# Fitting a nanobody to a helical site on a DUF7736 protein

How does a binder cover a surface where oily and charged side chains lie side by side? Burying a leucine is usually favorable, but burying a glutamate strips away water that something must replace. That was the problem posed by a largely helical site on the DUF7736 domain-containing protein from Candidatus Harrisonbacteria.

The target sequence: MEKKKFHCGDILSIITGRLLSPRRMHGVMDLLHFMTGDNGYGRDIPGASEICANHLLRQFPQLSSYEIEIALLELNKTLMSTPSHSEKKDIVVRWLEKQIKIYGAIFLVSQIPEDEWVEENHKRMIAKKK

The starting nanobody: QVQLVESGGGLVQPGGSLRLSCVASGFTLSNYVMNWFRQAPGKEREFVAGVNIDGTITYYADSVKGRFTVSRDDAKNTVYLQMNSLKPEDTGVYYCKRGLVNLRYGLWGQGTQVTVSS

Here is the predicted structure of the unmutated complex.
Amino acid sequence: MEKKKFHCGDILSIITGRLLSPRRMHGVMDLLHFMTGDNGYGRDIPGASEICANHLLRQFPQLSSYEIEIALLELNKTLMSTPSHSEKKDIVVRWLEKQIKIYGAIFLVSQIPEDEWVEENHKRMIAKKK
Amino acid sequence: QVQLVESGGGLVQPGGSLRLSCVASGFTLSNYVMNWFRQAPGKEREFVAGVNIDGTITYYADSVKGRFTVSRDDAKNTVYLQMNSLKPEDTGVYYCKRGLVNLRYGLWGQGTQVTVSS
């Protein structure tokens, strides 16, 4: 089974929906493309992200911890009270560095099995029609 | 609508028990980490308990370990918090929160009041 290294920020961007990757959207898209095996999700990045996020939390259950939940709530509070865009960027970088010390900088990610991806994406498309 | 609705709160004496329910609608609970938080008057919301995607791992704040049990019933799209040996310091509004998934990271229920008083 093929595996690929991704930065903690790439992983957390997919899991949280907040752009945390040092490579910005390029990191997010690289991770989505790798996990799904191509761009079979069309332009539905949010839908693909949800499926990938669930799979990432199964591969790395340590990222499901309440400690990350609290850290994210704290980050959001700090960013909302910070008026400067440059200060916000610095806050995110420092926050990510704290997560790296706890969970590691690099994660070896597995692709979603093709049959599982097809099934989960089909379920998403059915739910979207309503 | 995507929503979470808590119920089961009330007034109990110290040492009593309550069972809270959180019913999800508009989405499938089975693919999400689910957490309980609480907020006492004049304080910030604090983590109480959580359960991972497949129910195999649970987490508890130190203040509730051994007294509270979180569980999930994905067939009923519901998460539970069994609260035993309740203390006055457990008083507050209890919130169910869907865990981290992409752009939906902030889904909270409306809360249910728990009051523990002698």
């Amino acid at each position: 089974m093929e595996k690929k290294k991704f930065h903690c920020g790439d992983i957390l961007s997919i899991i949280t929906g907040r752009l945390l990757s040092p490579r910005r959207m390029h990191g997010v898209m690289d991770l989505l493309h790798f996990m799904t095996g191509d761009n079979g999700y069309g332009r539905d990045i949010p839908g693909a992200s949800e499926i990938c996020a669930n799979h990432l939390l199964r591969q790395f259950p340590q990222l499901s911890s309440y400690e990350i939940e609290i850290a994210l709530l704290e980050l959001n509070k700090t960013l909302m009270s910070t008026p400067s865009h440059s200060e916000k960027k610095d806050i995110v970088v420092r926050w990510l560095e704290k997560q790296i010390k706890i969970y590691g900088a690099i994660f070896l990610v597995s692709q979603i099995p093709e049959d599982e991806w097809v099934e989960e994406n089909h379920k998403r498309m059915i739910a979207k029609k309503k | 609508q995507v929503q979470l609705v808590e119920s089961g709160g009330g007034l109990v004496q110290p040492g009593g028990s309550l069972r809270l329910s959180c019913v999800a609608s508009g989405f499938t609970l089975s693919n999400y980490v689910m957490n309980w938080f609480r907020q006492a008057p004049g304080k910030e919301r604090e983590f109480v308990a959580g359960v991972n995607i497949d129910g195999t791992i649970t987490y508890y704040a130190d203040s509730v370990k051994g007294r509270f049990t979180v569980s999930r019933d994905d067939a009923k799209n519901t998460v539970y918090l069994q609260m035993n040996s309740l203390k006055p310091e457990d008083t507050g509004v209890y919130y169910c929160k869907r865990g981290l998934v992409n752009l939906r990271y902030g889904l909270w229920g409306q809360g249910t009041q728990v009051t523990v008083s002698s």

Numbering runs sequentially along each chain, not by an antibody convention. Every structure and outcome here is a model's prediction, plausible but never checked by experiment. Each round made substitutions in the baseline, the best design up to that point.

## Round 1: V33G, L100R, Y105N

With V33G in CDR1 and L100R and Y105N in CDR3, the nanobody was less likely to bind, by the model. All three traded hydrophobic or aromatic side chains for something smaller or more polar. Neither design could be placed reliably on the target, so contacts offered no explanation, and the starting sequence stayed.

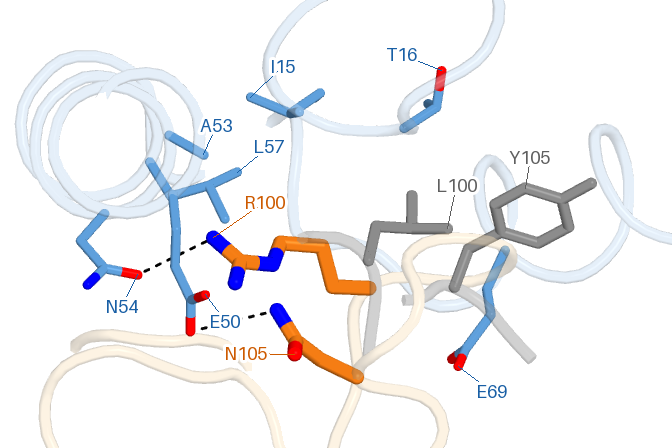
L100R and Y105N are shown near target Ile15, Leu57 and Glu69, with old side chains gray, new ones orange and target residues blue. Throughout, dashed lines are the polar contacts of just the one model drawn; the discussion ignores those that don't recur across predictions.

## Round 2: G99P

G99P, in CDR3, was expected to hurt and was dropped. Proline restricts a backbone that glycine leaves flexible, but without a trustworthy pose for either design, that explanation remained a guess.

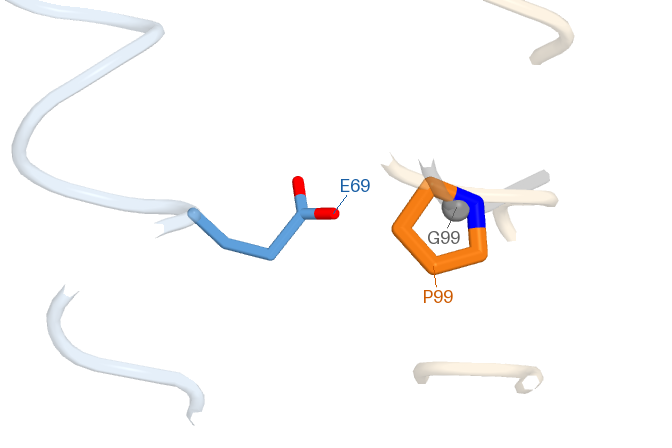
G99P is shown with target Glu69.

## Round 3: L103H

L103H, further along CDR3, was expected to enhance affinity and became the baseline. The nanobody now settled into a credible pose, although its His103 only grazed target Thr16 and Gly17. Such light contact hardly explained the gain; perhaps a polar ring suited this edge position better than leucine.

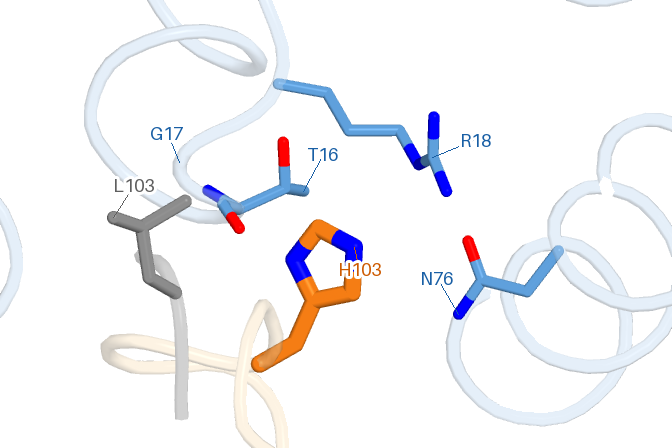
L103H appears by target Thr16 and Gly17, with the old binder laid onto the new pose.

## Round 4: Y32G, I53L, K97V

The combination of Y32G, I53L and K97V was predicted to bind far more weakly and was discarded. In the baseline, binder Tyr32 hydrogen-bonded to target Glu50, and binder Ile53 rested against target Asn54, Leu57 and Arg58. Binder Lys97 formed a salt bridge with target Glu69. Afterward, no reliable pose remained. Removing partners for both glutamates was a plausible cause, though no substitution was tested alone.

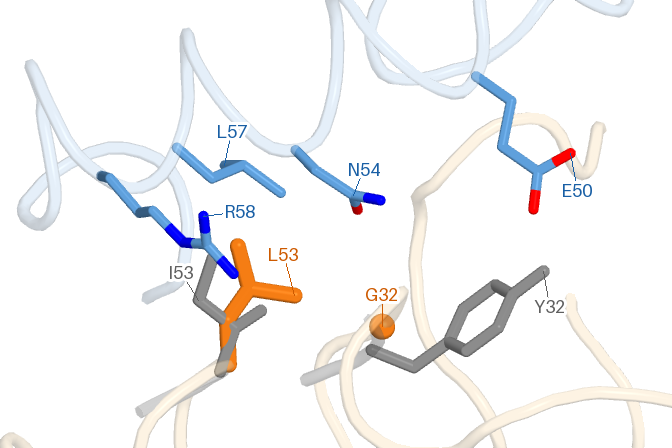
I53L and Y32G are shown with target Glu50, Asn54, Leu57 and Arg58.

## Round 5: Y32R, V101T

Y32R with V101T left predicted affinity about the same, so the baseline stood. Binder Arg32 turned the hydrogen bond to target Glu50 into a salt bridge. Binder Val101 had leaned on target Ala53, whereas threonine merely brushed the target's Ile15, Leu57, Glu69 and Leu72. Better charge pairing may have offset looser packing.

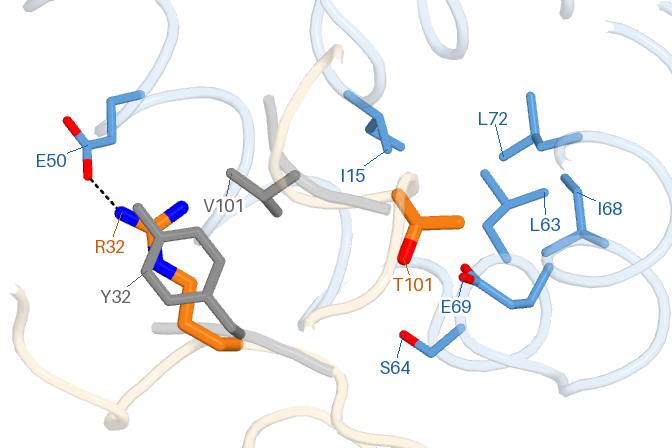
V101T and Y32R appear with target Ile15, Glu50, Glu69 and Leu72, the old binder overlaid on the new pose.

## Round 6: I53F, L100T, H103F

Together, I53F, L100T and H103F were far inferior by the score and were not kept. The pose became uncertain. Binder Leu100 had nestled against target Ile15, Ile68, Glu69 and Leu72, a mostly oily patch that small, polar threonine would probably cover poorly. The new phenylalanines could also have contributed.

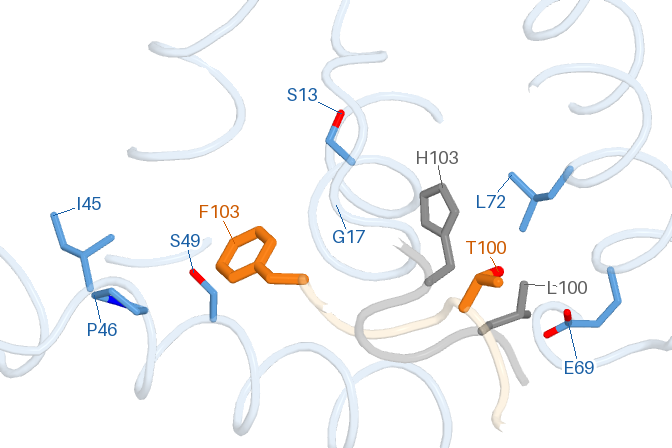
L100T and H103F are shown with target Gly17, Glu69 and Leu72, among others.

## Round 7: G106L

G106L made essentially no difference to the score and was not retained. This CDR3 glycine had no lasting contact, and leucine only skimmed target Leu73 and Asn76, apparently burying too little surface to matter.

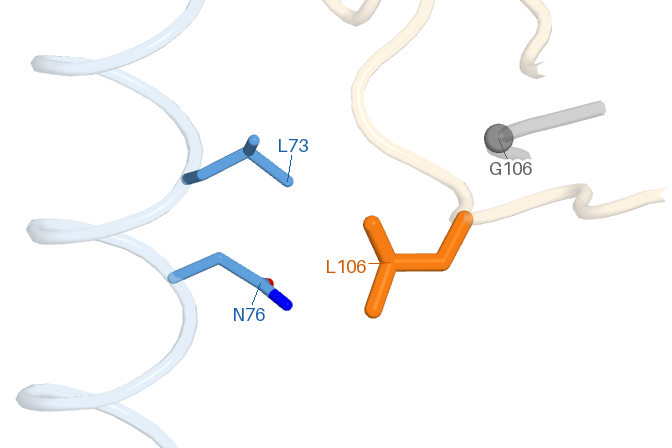
G106L is shown beside target Leu73 and Asn76.

## Round 8: N35Y, K97H, V101I

The combination of N35Y, K97H and V101I was predicted to bind far more tightly, and all three were carried forward. In CDR1, Asn35 had scarcely reached target Glu69. The longer tyrosine lay against the target's Tyr66 and Glu69 and hydrogen-bonded to its Ser64 backbone. Binder His97 replaced lysine's salt bridge to Glu69 with a hydrogen bond and close packing.

Binder residue 101 moved from target Ala53 to target Ile15, Ile68 and Leu72, a natural home for isoleucine, while its backbone hydrogen-bonded to Glu69. Nearby, binder Leu100 gained contact with target Leu73, and binder Asn102 with target Leu57. The gain probably came from covering oily surface while giving the glutamate polar partners, but the credit belonged to the set.

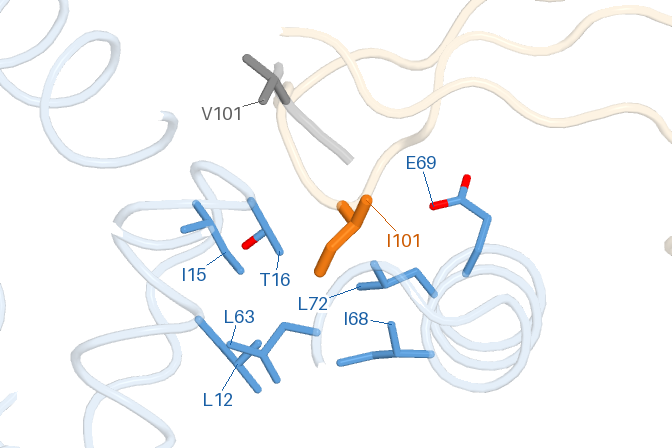
V101I appears among target Ile15, Ile68, Glu69 and Leu72, with the old binder superimposed on the new pose.

## Round 9: I53L, Y59Q, G106L

I53L, Y59Q and G106L were expected to help, and they entered the baseline. In CDR2, Leu53 kept contact with target Leu57 and exchanged target Asn54 for Arg58. Binder Tyr59 had hydrogen-bonded to the target backbone at Pro61; glutamine's flexible amide reached it at Ser64 and Tyr66 instead.

Binder Leu106, neutral when tried alone, again made only glancing contact. Elsewhere, the backbone of binder Ile101 bonded to that of target Thr16, and the backbone of binder Arg104 to target Arg18. These added hydrogen bonds may explain the improvement.

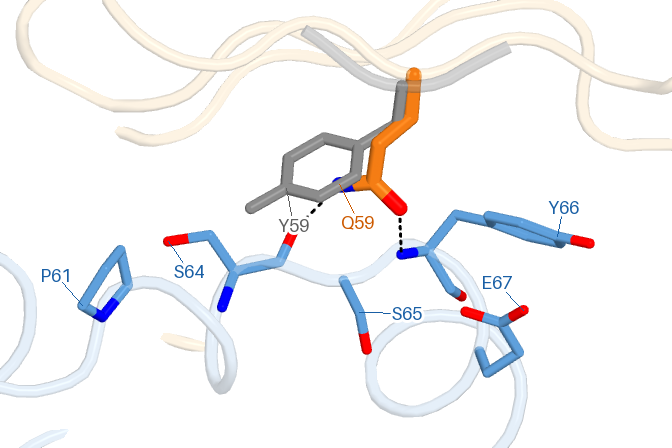
Y59Q is shown with target Pro61, Ser64, Ser65 and Tyr66.

## Round 10: H97Y

H97Y alone was expected to reduce affinity sharply, so histidine stayed. Tyrosine still hydrogen-bonded to target Glu69 and even reached target Leu73. However, binder Phe37 lost its own contact with Leu73, binder Leu100 left target Asn76, and binder Gln59 switched a hydrogen bond from target Ser64 to Glu67. The larger ring may have nudged its neighbors out of place.

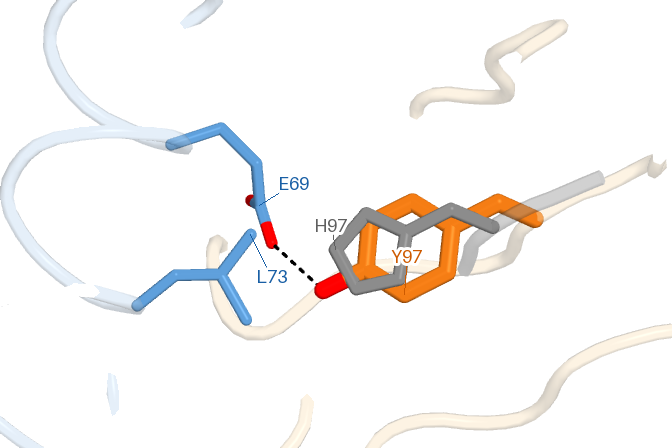
H97Y is shown with target Glu69 and Leu73.

## Round 11: Y35H, R98L, L106I

With Y35H, R98L and L106I, the design was much less likely to bind, by the model, and was set aside. Binder His35 preserved the hydrogen bond to target Ser64 but no longer covered target Tyr66. Binder positions 98 and 106 lost their faint contacts, and binder Ile101 lost its backbone bond to target Thr16. Tyrosine's packing may therefore have mattered beyond its hydrogen bond, though this round did not isolate it.

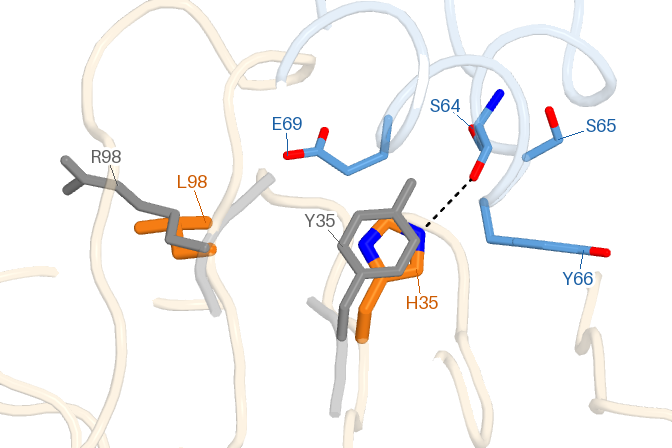
Y35H and R98L are shown near target Ser64, Tyr66 and Glu69.

## Round 12: Y32K, I57L

Y32K with I57L proved superior by the score and became the baseline. Binder Lys32, like the tyrosine it replaced, was only marginally in touch with target Glu50, and binder Leu57 sat on target Pro61 as isoleucine had. Binder Leu53 picked up target Asn54, while binder Gln59 lost its bond to target Ser64. These small shifts did not clearly explain the gain.

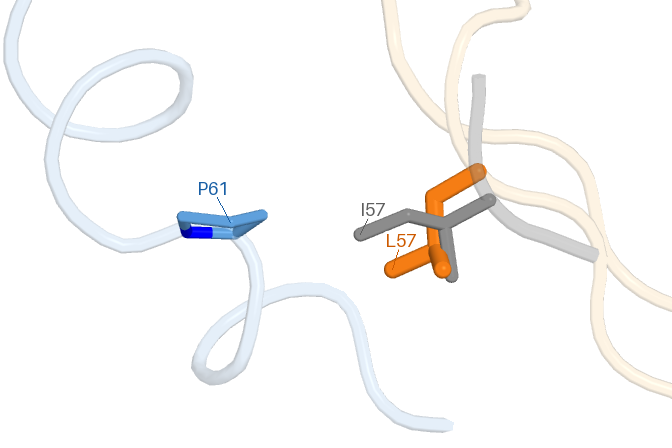
I57L is shown against target Pro61.

## Round 13: L53Y, G99S, N102R

L53Y, G99S and N102R were expected to hurt badly and were rejected. The new polar contacts looked attractive: binder Ser99 hydrogen-bonded to target Glu69, and binder Arg102 formed a salt bridge with target Glu50 and a hydrogen bond with target Asn54. Yet binder positions 53 and 102 both gave up their snug fit on target Leu57, and binder Asn31, Val33 and Phe37 lost packing too. The new bonds apparently could not compensate.

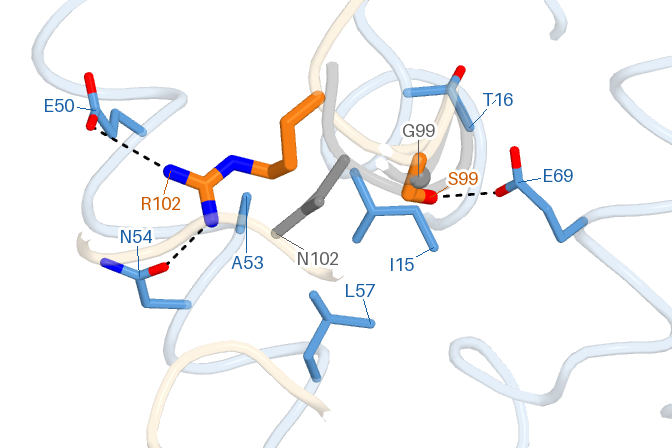
N102R and G99S are shown with target Glu50, Asn54, Leu57 and Glu69.

## Round 14: Y35M, L53I, D54E

A design carrying Y35M, L53I and D54E was far inferior by the score, leaving the baseline unchanged. No dependable pose emerged. Methionine lacked the ring and hydroxyl that binder Tyr35 had offered target Tyr66 and Ser64. That made it the likeliest suspect, since isoleucine had been tolerated at binder position 53 and binder Asp54 had only brushed target Arg58.

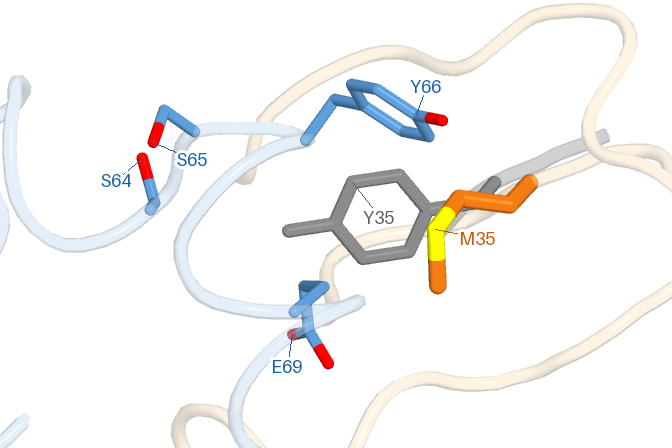
Y35M is shown beside target Ser64, Tyr66 and Glu69.

## Round 15: N102L, H103Q, R104Y

Changing CDR3 through N102L, H103Q and R104Y was expected to reduce affinity greatly, and none was kept. Binder Leu102 retained target Leu57, added target Ala53 and made a backbone bond to target Ile15. Binder Tyr104 pressed on target Thr16 and Gly17, which arginine had only skimmed. Meanwhile, binder Ile101 lost its backbone bond to Thr16, and binder Phe37 and Leu100 lost target Ile70 and Asn76, respectively. Local gains seemed to have cost the wider fit.

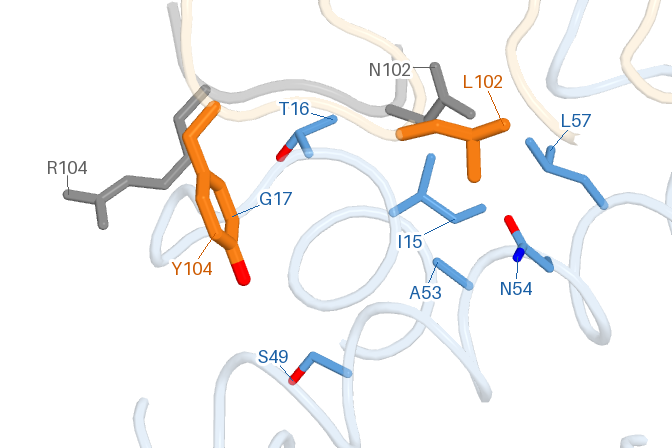
N102L and R104Y are shown with target Ile15, Thr16, Gly17, Ala53 and Leu57.

## Round 16: Y35H, L53Y, D54K

Y35H, L53Y and D54K made binding much less likely, by the model, and the baseline held. The nanobody could no longer be placed with confidence. The first two substitutions had each accompanied lost packing before, and binder Lys54 may have added repulsion from target Arg58, but their effects could not be separated.

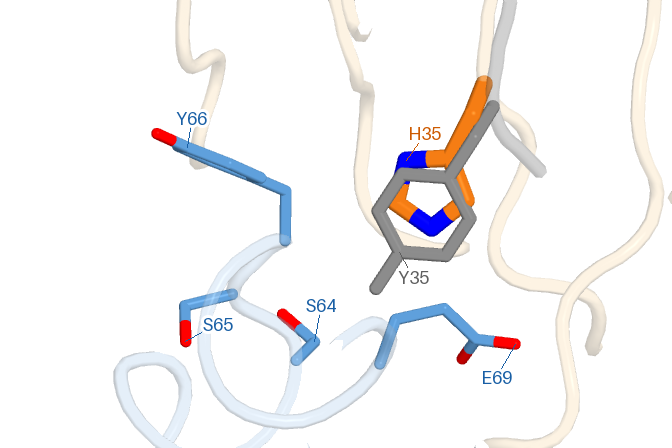
Y35H is shown with target Ser64, Ser65, Tyr66 and Glu69.

## Round 17: N31T, L53S, L100W

After N31T, L53S and L100W, the nanobody was predicted to bind far more weakly, so these were dropped. Binder Thr31 still met target Asn54, but little Ser53 lost leucine's hold on the target's Asn54 and Leu57. Binder Trp100 reached target Arg18 while giving up target Leu73, and neighboring Ile101 lost its backbone bond to target Thr16. A new salt bridge from binder Lys32 to target Glu50 did not rescue what was probably a poorer match of shapes.

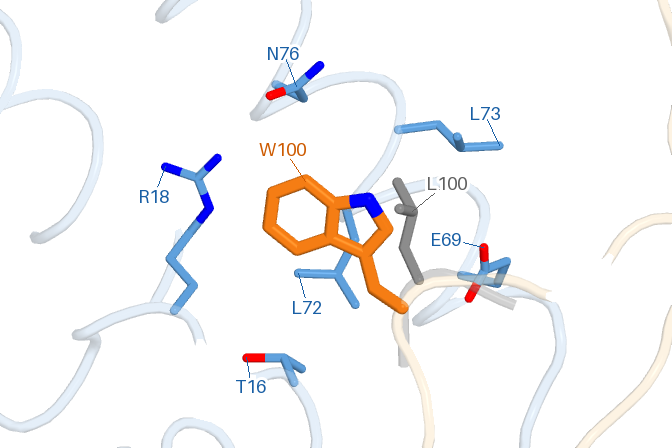
L100W is shown among target Arg18, Leu72, Leu73 and Asn76.

## Round 18: G99Y

On its own, G99Y was expected to hurt severely and was discarded. Binder Gly99 had sat just within reach of target Glu69, and with tyrosine the pose became unreliable. Proline and serine had also appeared here in losing designs, suggesting that the loop needed glycine's small size or backbone freedom.

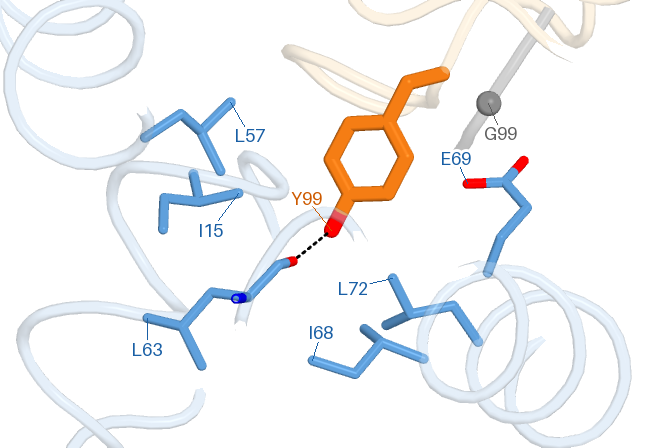
G99Y is shown with target Ile15, Leu57, Ile68, Glu69 and Leu72.

## What this target wants from a binder

The best design came from round 12 and was far superior to the start by the score, with a confidently predicted interface. It carried Y32K, N35Y, I53L, I57L, Y59Q, K97H, V101I, L103H and G106L.

Its sequence: QVQLVESGGGLVQPGGSLRLSCVASGFTLSNKVMYWFRQAPGKEREFVAGVNLDGTLTQYADSVKGRFTVSRDDAKNTVYLQMNSLKPEDTGVYYCHRGLINHRYLLWGQGTQVTVSS

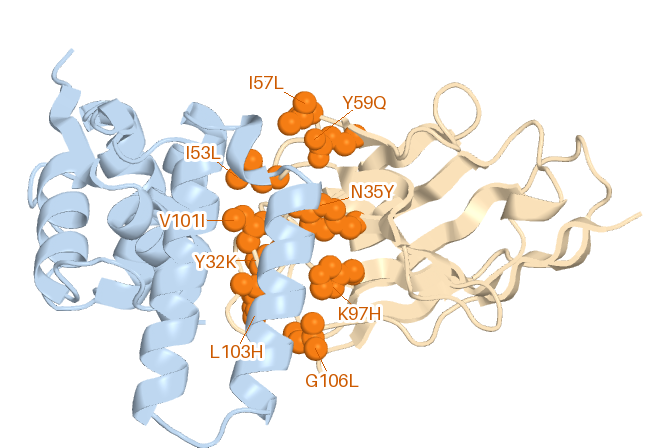
The final complex is shown with the target pale blue, the binder pale orange and side chains that differ from the start as orange spheres.

The predictions favored medium-sized aliphatic side chains in CDR3, with Leu100 and Ile101 covering the target's Ile15, Ile68, Leu72 and Leu73. Target Glu69 received hydrogen bonds from those residues' backbones and from the binder's compact His97. At binder position 35, they favored tyrosine, which both covered target Tyr66 and bonded to the target backbone.

Around that center, binder Leu53 and Asn102 lay on target Leu57, binder Leu57 met target Pro61, and the amide of binder Gln59 reached the backbone of target Tyr66. The nanobody's framework aromatics Phe37, Phe47 and Trp108 covered target Ile70, Tyr66 and Leu73.

The predictions argued against replacing binder Gly99 or enlarging His97 to tyrosine. Less certainly, because the substitutions came in groups, they disfavored replacing binder Tyr35 or Leu100, or putting serine or an aromatic ring at position 53. Above all, they favored preserving close packing and backbone hydrogen bonds over adding salt bridges at the rim.